# Reworking a minibinder for glutathione peroxidase

The target is a glutathione peroxidase from a bony vertebrate.

Target sequence: MWIGLNAWPCYSGSTLEQFPVLNRLMTTFKDASFSILGFPCNQFGLQSPEENEETLSVLQYVRPGQGFLPNFPLFAKVDVNGHKEHPLYAYLKESCPFVNTIIGDTHRLHWSPVKVSDVRWNFEKFLVDADGIPIRRYDLKTSFDVIESDIHMLLKKDSASTDSSN

Starting binder: SSDDESERARLLIAALKELADSPSGDDDDDDQMLYVSSTNLEDLLDFFIRAAKRVLKFMPDNEEAKEILAKFEKKREKFREKNR

Modelled complex:
């Protein structure tokens, strides 16, 4: 099972709060079949001019800074919305309903076409089960306690039903 | 409908194909995956293999899914040999 998220390393308040908790989730579930997949994205705000090779250095020295290293996989920067959206996000959005009914200010939408299912902001999360099925989608404001509870419930179901099934 | 399930399967296959181009068991030069530990890489490959196998349970004659599964299984085997 895994959580996919689009992240902006230089986005100040959210990056400082989100990344350390993501590392704690990895530690909490280290003995389970669980991971976080991080997808840098420049579609929400103006502060990811860094090249892919610089992403780890930005996390380490700028924000969160203080030598921070993620303990989960990071991928090359992707588009999550619009004509060049990564196929993974096309899949996630097609499979899992949006959380927020408000799409946003049309003057701030920097991609085309615009879809009802589009990602709204940085740190939107998709919980995906062991079979690759998206179960739940979370926006930036969703408490990590809710996400952690959902992971626990999903792990219980997997251990009860599946060791080799599916 | 079966057309909706087929479209989701097509999108998942495309997603796995793009992600397969990221992981490289043979070297560290990977354009799609910027950072992964050895432990994370095997777990990640296991997730992708399981997803590809689910597509094949649903669409057993899909040649693209067979190809992607074989690619991930080969990468996982190479990783296991390198790391014992």
């Amino acid at each position: 099972m895994w959580i996919g998220l689009n992240a902006w390393p230089c986005y100040s308040g959210s990056t400082l709060e989100q990344f350390p908790v993501l590392n704690r989730l990895m530690t909490t579930f280290k003995d389970a079949s669980f991971s976080i997949l991080g997808f840098p994205c420049n579609q929400f705000g103006l502060q990811s001019p860094e090249e892919n090779e610089e992403t780890l250095s930005v996390l380490q020295y700028v924000r969160p800074g203080q030598g921070f290293l993620p303990n989960f996989p990071l991928f090359a920067k992707v588009d999550v919305n619009g004509h060049k959206e990564h196929p993974l996000y096309a899949y996630l959005k097609e499979s899992c309903p949006f959380v927020n009914t408000i799409i946003g200010d049309t003057h701030r939408l920097h991609w085309s076409p615009v879809k009802v299912s589009d990602v709204r902001w940085n740190f939107e999360k998709f919980l995906v089960d062991a079979d690759g099925i998206p179960i739940r989608r979370y926006d930036l404001k969703t408490s990590f306690d809710v996400i952690e509870s959902d992971i626990h419930m999903l792990l219980k179901k997997d251990s009860a039903s599946t060791d080799s099934s599916n | 409908s079966s057309d909706d399930e087929s479209e989701r399967a097509r999108l998942l296959i495309a997603a796995l194909k793009e992600l397969a181009d990221s992981p490289s068991g043979d070297d560290d030069d990977d354009d799609q995956m910027l950072y992964v530990s050895s432990t994370n890489l095997e777990d990640l490959l296991d997730f992708f293999i399981r997803a590809a196998k689910r597509v094949l349970k649903f669409m057993p004659d899909n040649e693209e899914a067979k190809e992607i599964l074989a690619k991930f299984e080969k990468k996982r085997e190479k990783f296991r040999e390198k790391n014992r």

Every structure and every change in binding described here comes from a computer prediction, and none has been measured.

Trial 1. With L12F in the binder's first helix and L34I in its loop, predicted affinity is far lower. F12 keeps the leucine's contact with target Y91 and adds G132, while I34 keeps the backbone hydrogen bond to target L74 and reaches T55. Elsewhere, binder R50 and R54 lose their packing against target A130 and I133. The new shapes may nudge the second helix out of place. The starting design remains the baseline.

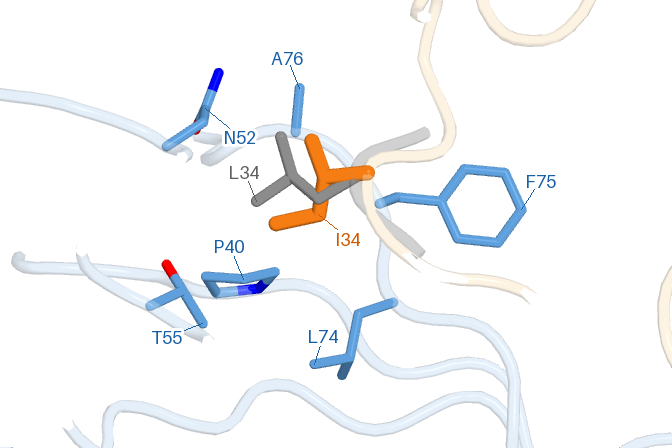
L34I beside target N52, T55, L74 and F75, with the old side chain gray, the new one orange and the target's residues blue. The close-ups each come from a single predicted structure, whose polar contacts are dashed; the text follows the consensus of the predictions, so the two can differ.

Trial 2. The pair M33H and A51E is predicted to be very damaging. In the baseline, loop residue M33 rests against target F75, and A51 in the second helix grazes target D131 and G132. The variant cannot be placed reliably. A glutamate near D131 could repel it, and histidine may suit F75 less well than a flexible, greasy methionine.

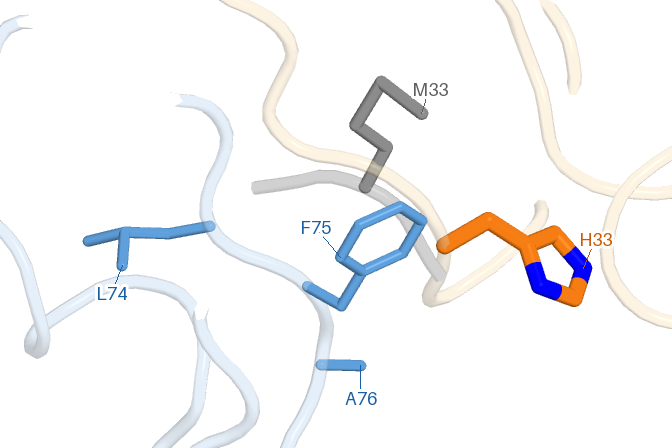
M33H, laid onto the earlier design's pose, near target L74, F75 and A76.

Trial 3. Combining L11K in the first helix with Y35H in the loop leaves the binder behind in the prediction. K11 forms a salt bridge with target E94 but gives up A90. H35 keeps the tyrosine's backbone-directed hydrogen bonds and adds packing with target L69 and L74. Meanwhile binder R8, A14 and A15 lose their contacts with target S95 and P87, so the cost may lie along the first helix.

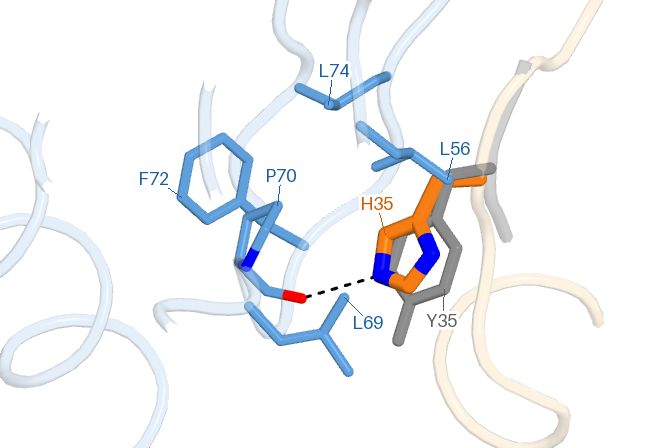
Y35H among target L56, L69, P70 and L74.

Trial 4. A15V and F47W together are predicted to bind much worse. Binder A15 sits in the first helix against target P87 and L88, and F47 in the second helix lies across target M1, W2, S33 and F34. Both replacements add bulk where the chains already meet. Crowding is plausible, although the variant's pose is too uncertain to show it.

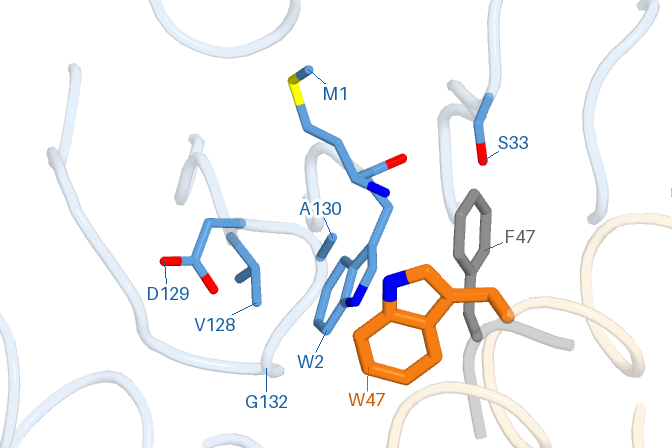
F47W near target M1, W2, S33 and A130.

Trial 5. Predicted affinity falls with A14N and R50K, one in each helix. N14 only brushes target P87, where alanine sat snugly. R50 had a salt bridge to target D131 and a hydrogen bond to the backbone of A130, and K50 makes neither. Lysine keeps the charge, but may lack the reach and broad hydrogen-bonding head that these partners need.

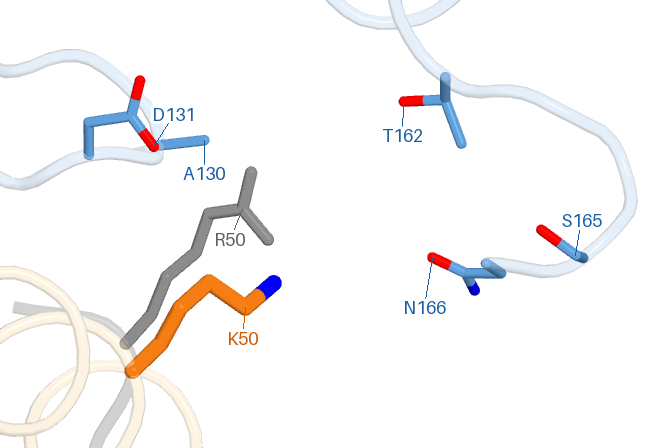
R50K beside target A130 and D131.

Trial 6. L12M and L19S, both in the first helix, come out far behind in the prediction. The leucines lie against target Y91 and F75 respectively, and without them the model finds no convincing arrangement. Methionine is still hydrophobic, so the small, polar serine is the likelier problem, though the pair does not separate their effects.

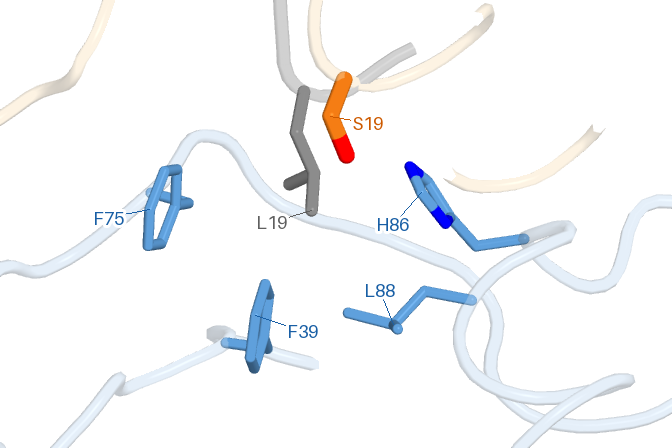
L19S facing target F39, F75, H86 and L88.

Trial 7. The replacements R8Y and D31L give a much lower predicted affinity. Binder R8, early in the first helix, touches target S95, while D31 in the loop just reaches target A76. Both trade a charge for a more hydrophobic group at the edge of the interface. With no dependable pose for the variant, the cause stays open.

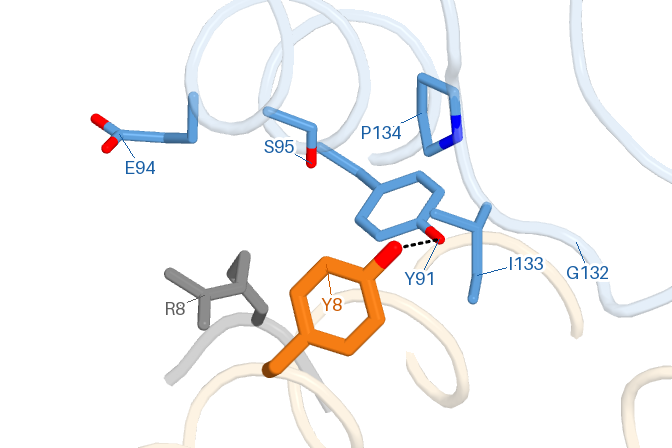
R8Y near target Y91, E94 and S95.

Trial 8. A15E paired with D31N is predicted to be highly damaging. Again the binder's position on the target is uncertain. D31N changes little in shape at the loop's marginal contact with target A76, though it removes a charge. A15E puts a long, charged side chain where a methyl group met target P87 and L88, a probable mismatch in both size and chemistry.

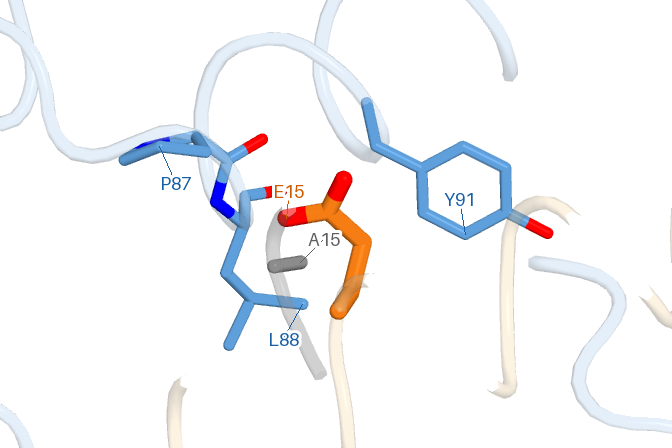
A15E beside target P87, L88 and Y91.

Trial 9. With S22H in the loop and F47Q in the second helix, predicted affinity drops sharply. H22 finds target F75, where serine had no lasting partner. Q47 gains a hydrogen bond to the backbone of target M1 but abandons W2, S33 and F34, and the first helix loses contacts with target P87 and A90. The new interactions seem a poor exchange for the ring's broad coverage.

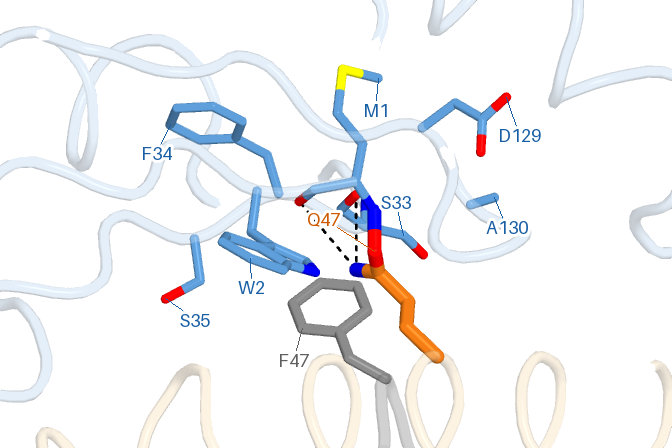
F47Q near target M1, W2, S33 and F34.

Trial 10. A14R and E18R, a turn apart in the first helix, are predicted to bind worse. R18 lies against target H86 and P87 much as glutamate did, but R14 has only a glancing contact with P87. Farther away, binder R50 loses its packing with target A130. Neither new arginine finds an acidic partner on the target, so the added positive charge appears to earn nothing.

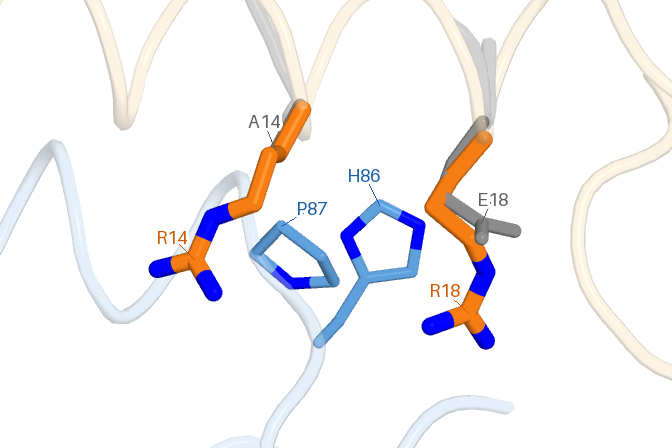
A14R and E18R next to target H86 and P87.

Trial 11. R8F with D31Q falls far behind in the prediction. F8 touches target E94 instead of S95, Q31 has no consistent partner, and binder L11 slips off target A90. An aromatic ring may be a poor match for this polar edge, but such modest contact changes do not explain so large a loss.

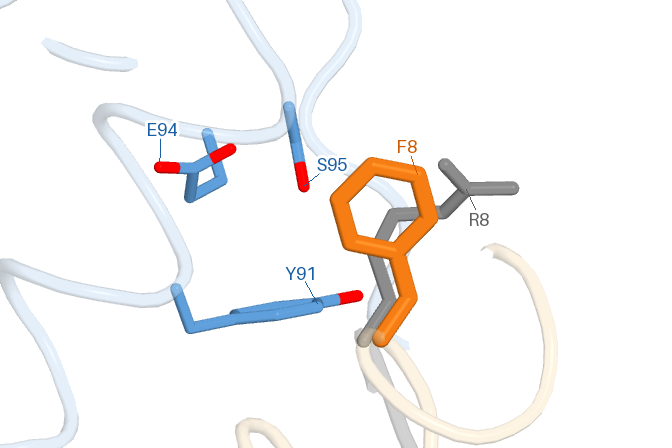
R8F beside target Y91, E94 and S95.

Trial 12. Predicted affinity is higher with N40Q and R54H, both in the second helix. Q40 keeps the hydrogen bond to the backbone of target N71 and the contact with P73, and its extra length brings it against F72. H54 stays against target D131 and I133 but drops the arginine's hydrogen bonds to Y91 and the D131 backbone. Binder L34 gains packing with target L74, while A14 and A15 ease away from P87. Better packing may outweigh the lost bonds, though neither replacement can be credited alone. Both carry forward into the new baseline.

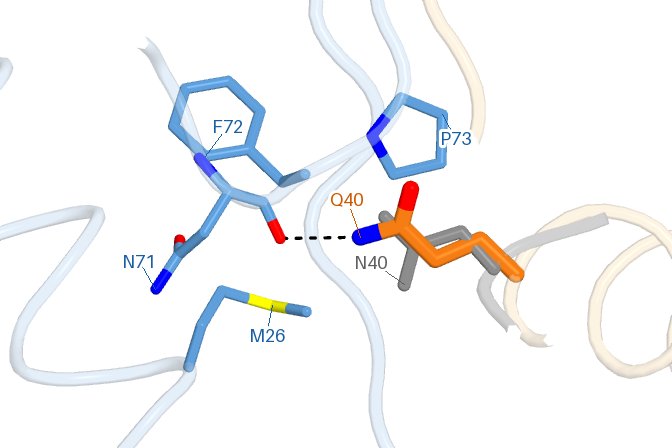
N40Q beside target N71, F72 and P73.

Trial 13. A14N and Q32G are predicted to be tolerated, with about the same affinity. Position 14 only skims target P87 before and after. In the loop, G32 keeps the hydrogen bond to target A76, which runs between backbones and needs no side chain. Binder R50 loses its hydrogen bond to target A130. This result hints that R50K was the costlier change in trial 5, although the baseline has since changed. Neither replacement is kept.

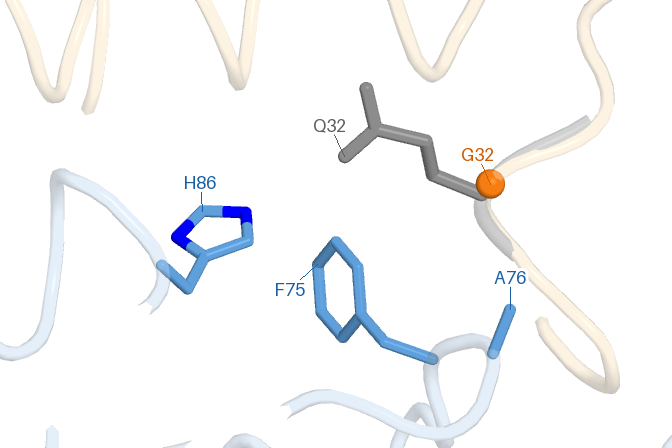
Q32G near target F75, A76 and H86.

Trial 14. Placing F47N and H54N in the second helix lowers predicted affinity greatly. N47 loses the ring's contact with target W2, and N54 leaves target I133 and only grazes D131. The binder's loop suffers too, as Y35 loses its backbone hydrogen bond to target L74. The asparagines are probably too small and polar to cover what the rings did.

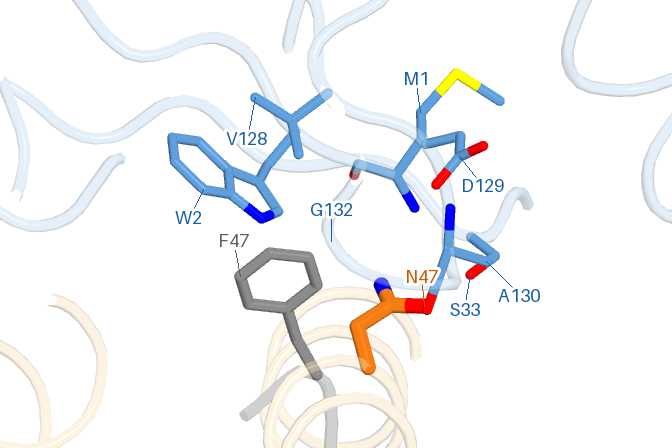
F47N near target M1, W2, S33 and A130.

Trial 15. L11V and R50N come out behind in the prediction. In the first helix, V11 keeps target Y91 and trades E94 for A90. In the second, the short, neutral N50 makes neither the salt bridge to target D131 nor the hydrogen bond to A130. As with lysine in trial 5, losing the arginine's polar contacts is a reasonable explanation.

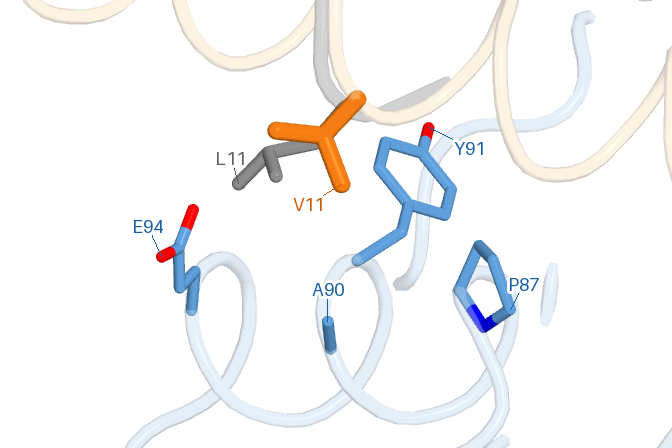
L11V among target P87, A90, Y91 and E94.

Trial 16. The combination of A15M and L34A is predicted to bind far worse. Binder A15 sits against target L88, and loop residue L34 nestles among target N52, T55, L74, F75 and A76. The variant yields no trustworthy pose. Methionine may overfill the first site while alanine leaves a hollow at the second.

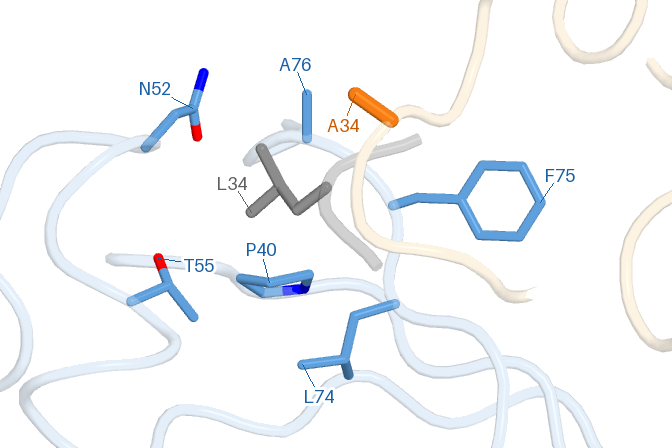
L34A, laid onto the earlier design's pose, near target N52, T55, L74 and F75.

Trial 17. L11I and F47L, which both stay hydrophobic, give a far lower predicted affinity. I11 retains target Y91 but loses E94, and L47 touches target M1 and W2. Binder R8 and H54 also part from target S95 and I133. Since leucine still reaches W2, the phenylalanine's flat shape may matter beyond its greasiness, though the branched I11 could share the blame.

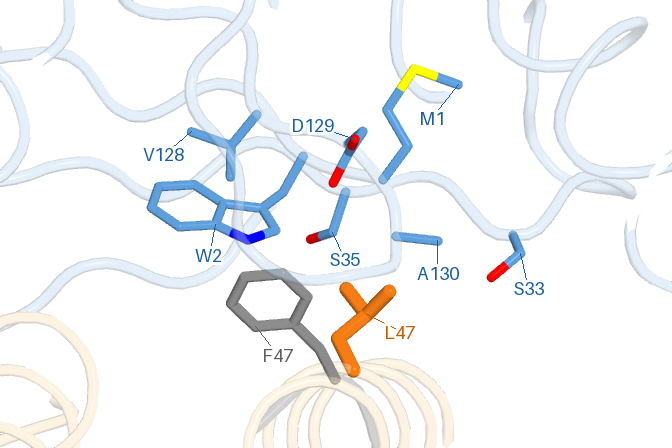
F47L beside target M1, W2 and S33.

Trial 18. A15G in the first helix and Y35H in the loop come out ahead in the prediction. G15 only lightly touches the target, but binder R8, A14 and L19 gain target Y91, P87 and F39 respectively. Removing the methyl group may let the helix settle closer. H35 keeps its hydrogen bonds to the backbones of target P70 and L74 and adds packing with L69 and L74, while binder L11 loses target E94 and L34 loses some packing with L74. Y35H was also part of the setback in trial 3, so its partner replacement or the changed baseline evidently matters. Both replacements are kept.

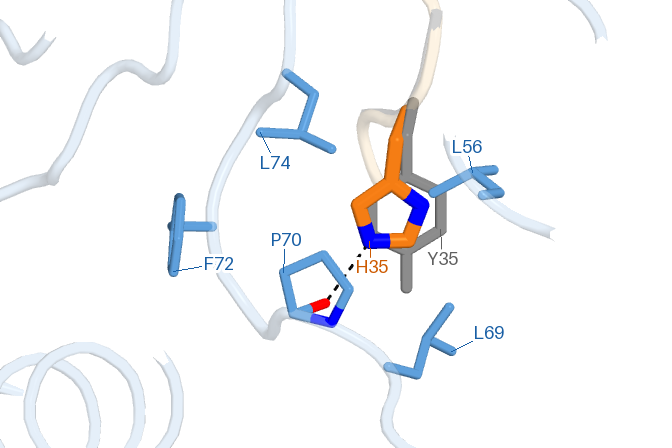
Y35H among target L56, L69, P70 and L74.

The best design carries A15G, Y35H, N40Q and R54H. It is predicted to bind far better than the starting binder, and its interface is modelled with confidence.

Final binder: SSDDESERARLLIAGLKELADSPSGDDDDDDQMLHVSSTQLEDLLDFFIRAAKHVLKFMPDNEEAKEILAKFEKKREKFREKNR

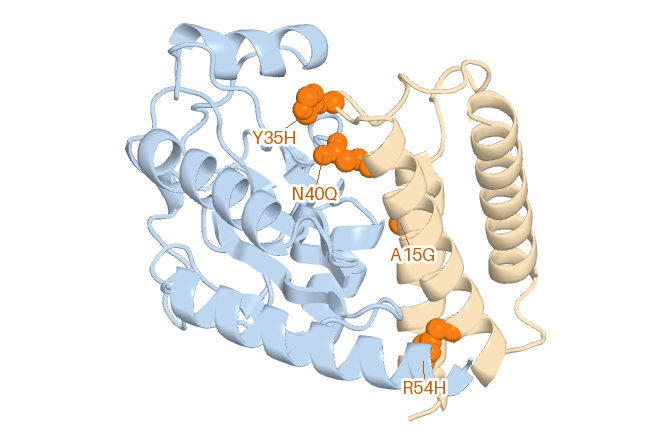
The whole final complex, with the target pale blue, the binder pale orange and the side chains that differ from the start as orange spheres.

What does this target want? Every replacement came with a partner, so preferences at single positions are inferences. Along the first helix, the predictions favor leucines at 11, 12 and 19, covering target Y91 and the hydrophobic patch of F39, F75 and L88. Position 15 should stay tiny: the glycine variant comes out ahead, while those with valine, glutamate or methionine fall far behind. They also favor keeping R8 and D31 at the edge, and avoiding extra arginines at 14 and 18.

In the loop, the predictions favor backbone hydrogen bonds to target L74 and A76, with M33 against F75, a leucine filling the site at 34, and a ring at 35 that can hydrogen-bond to the backbone of P70. The side chain at 32 appears dispensable.

In the second helix, they favor a glutamine at 40 reaching target N71, F72 and P73, and a histidine at 54 against D131 and I133. Position 47 appears to need phenylalanine beside target W2, since variants with larger, smaller and polar substitutes all do far worse in the prediction. At 50, the predictions favor arginine over lysine or asparagine, and in the final model it forms salt bridges with target D131 and D158.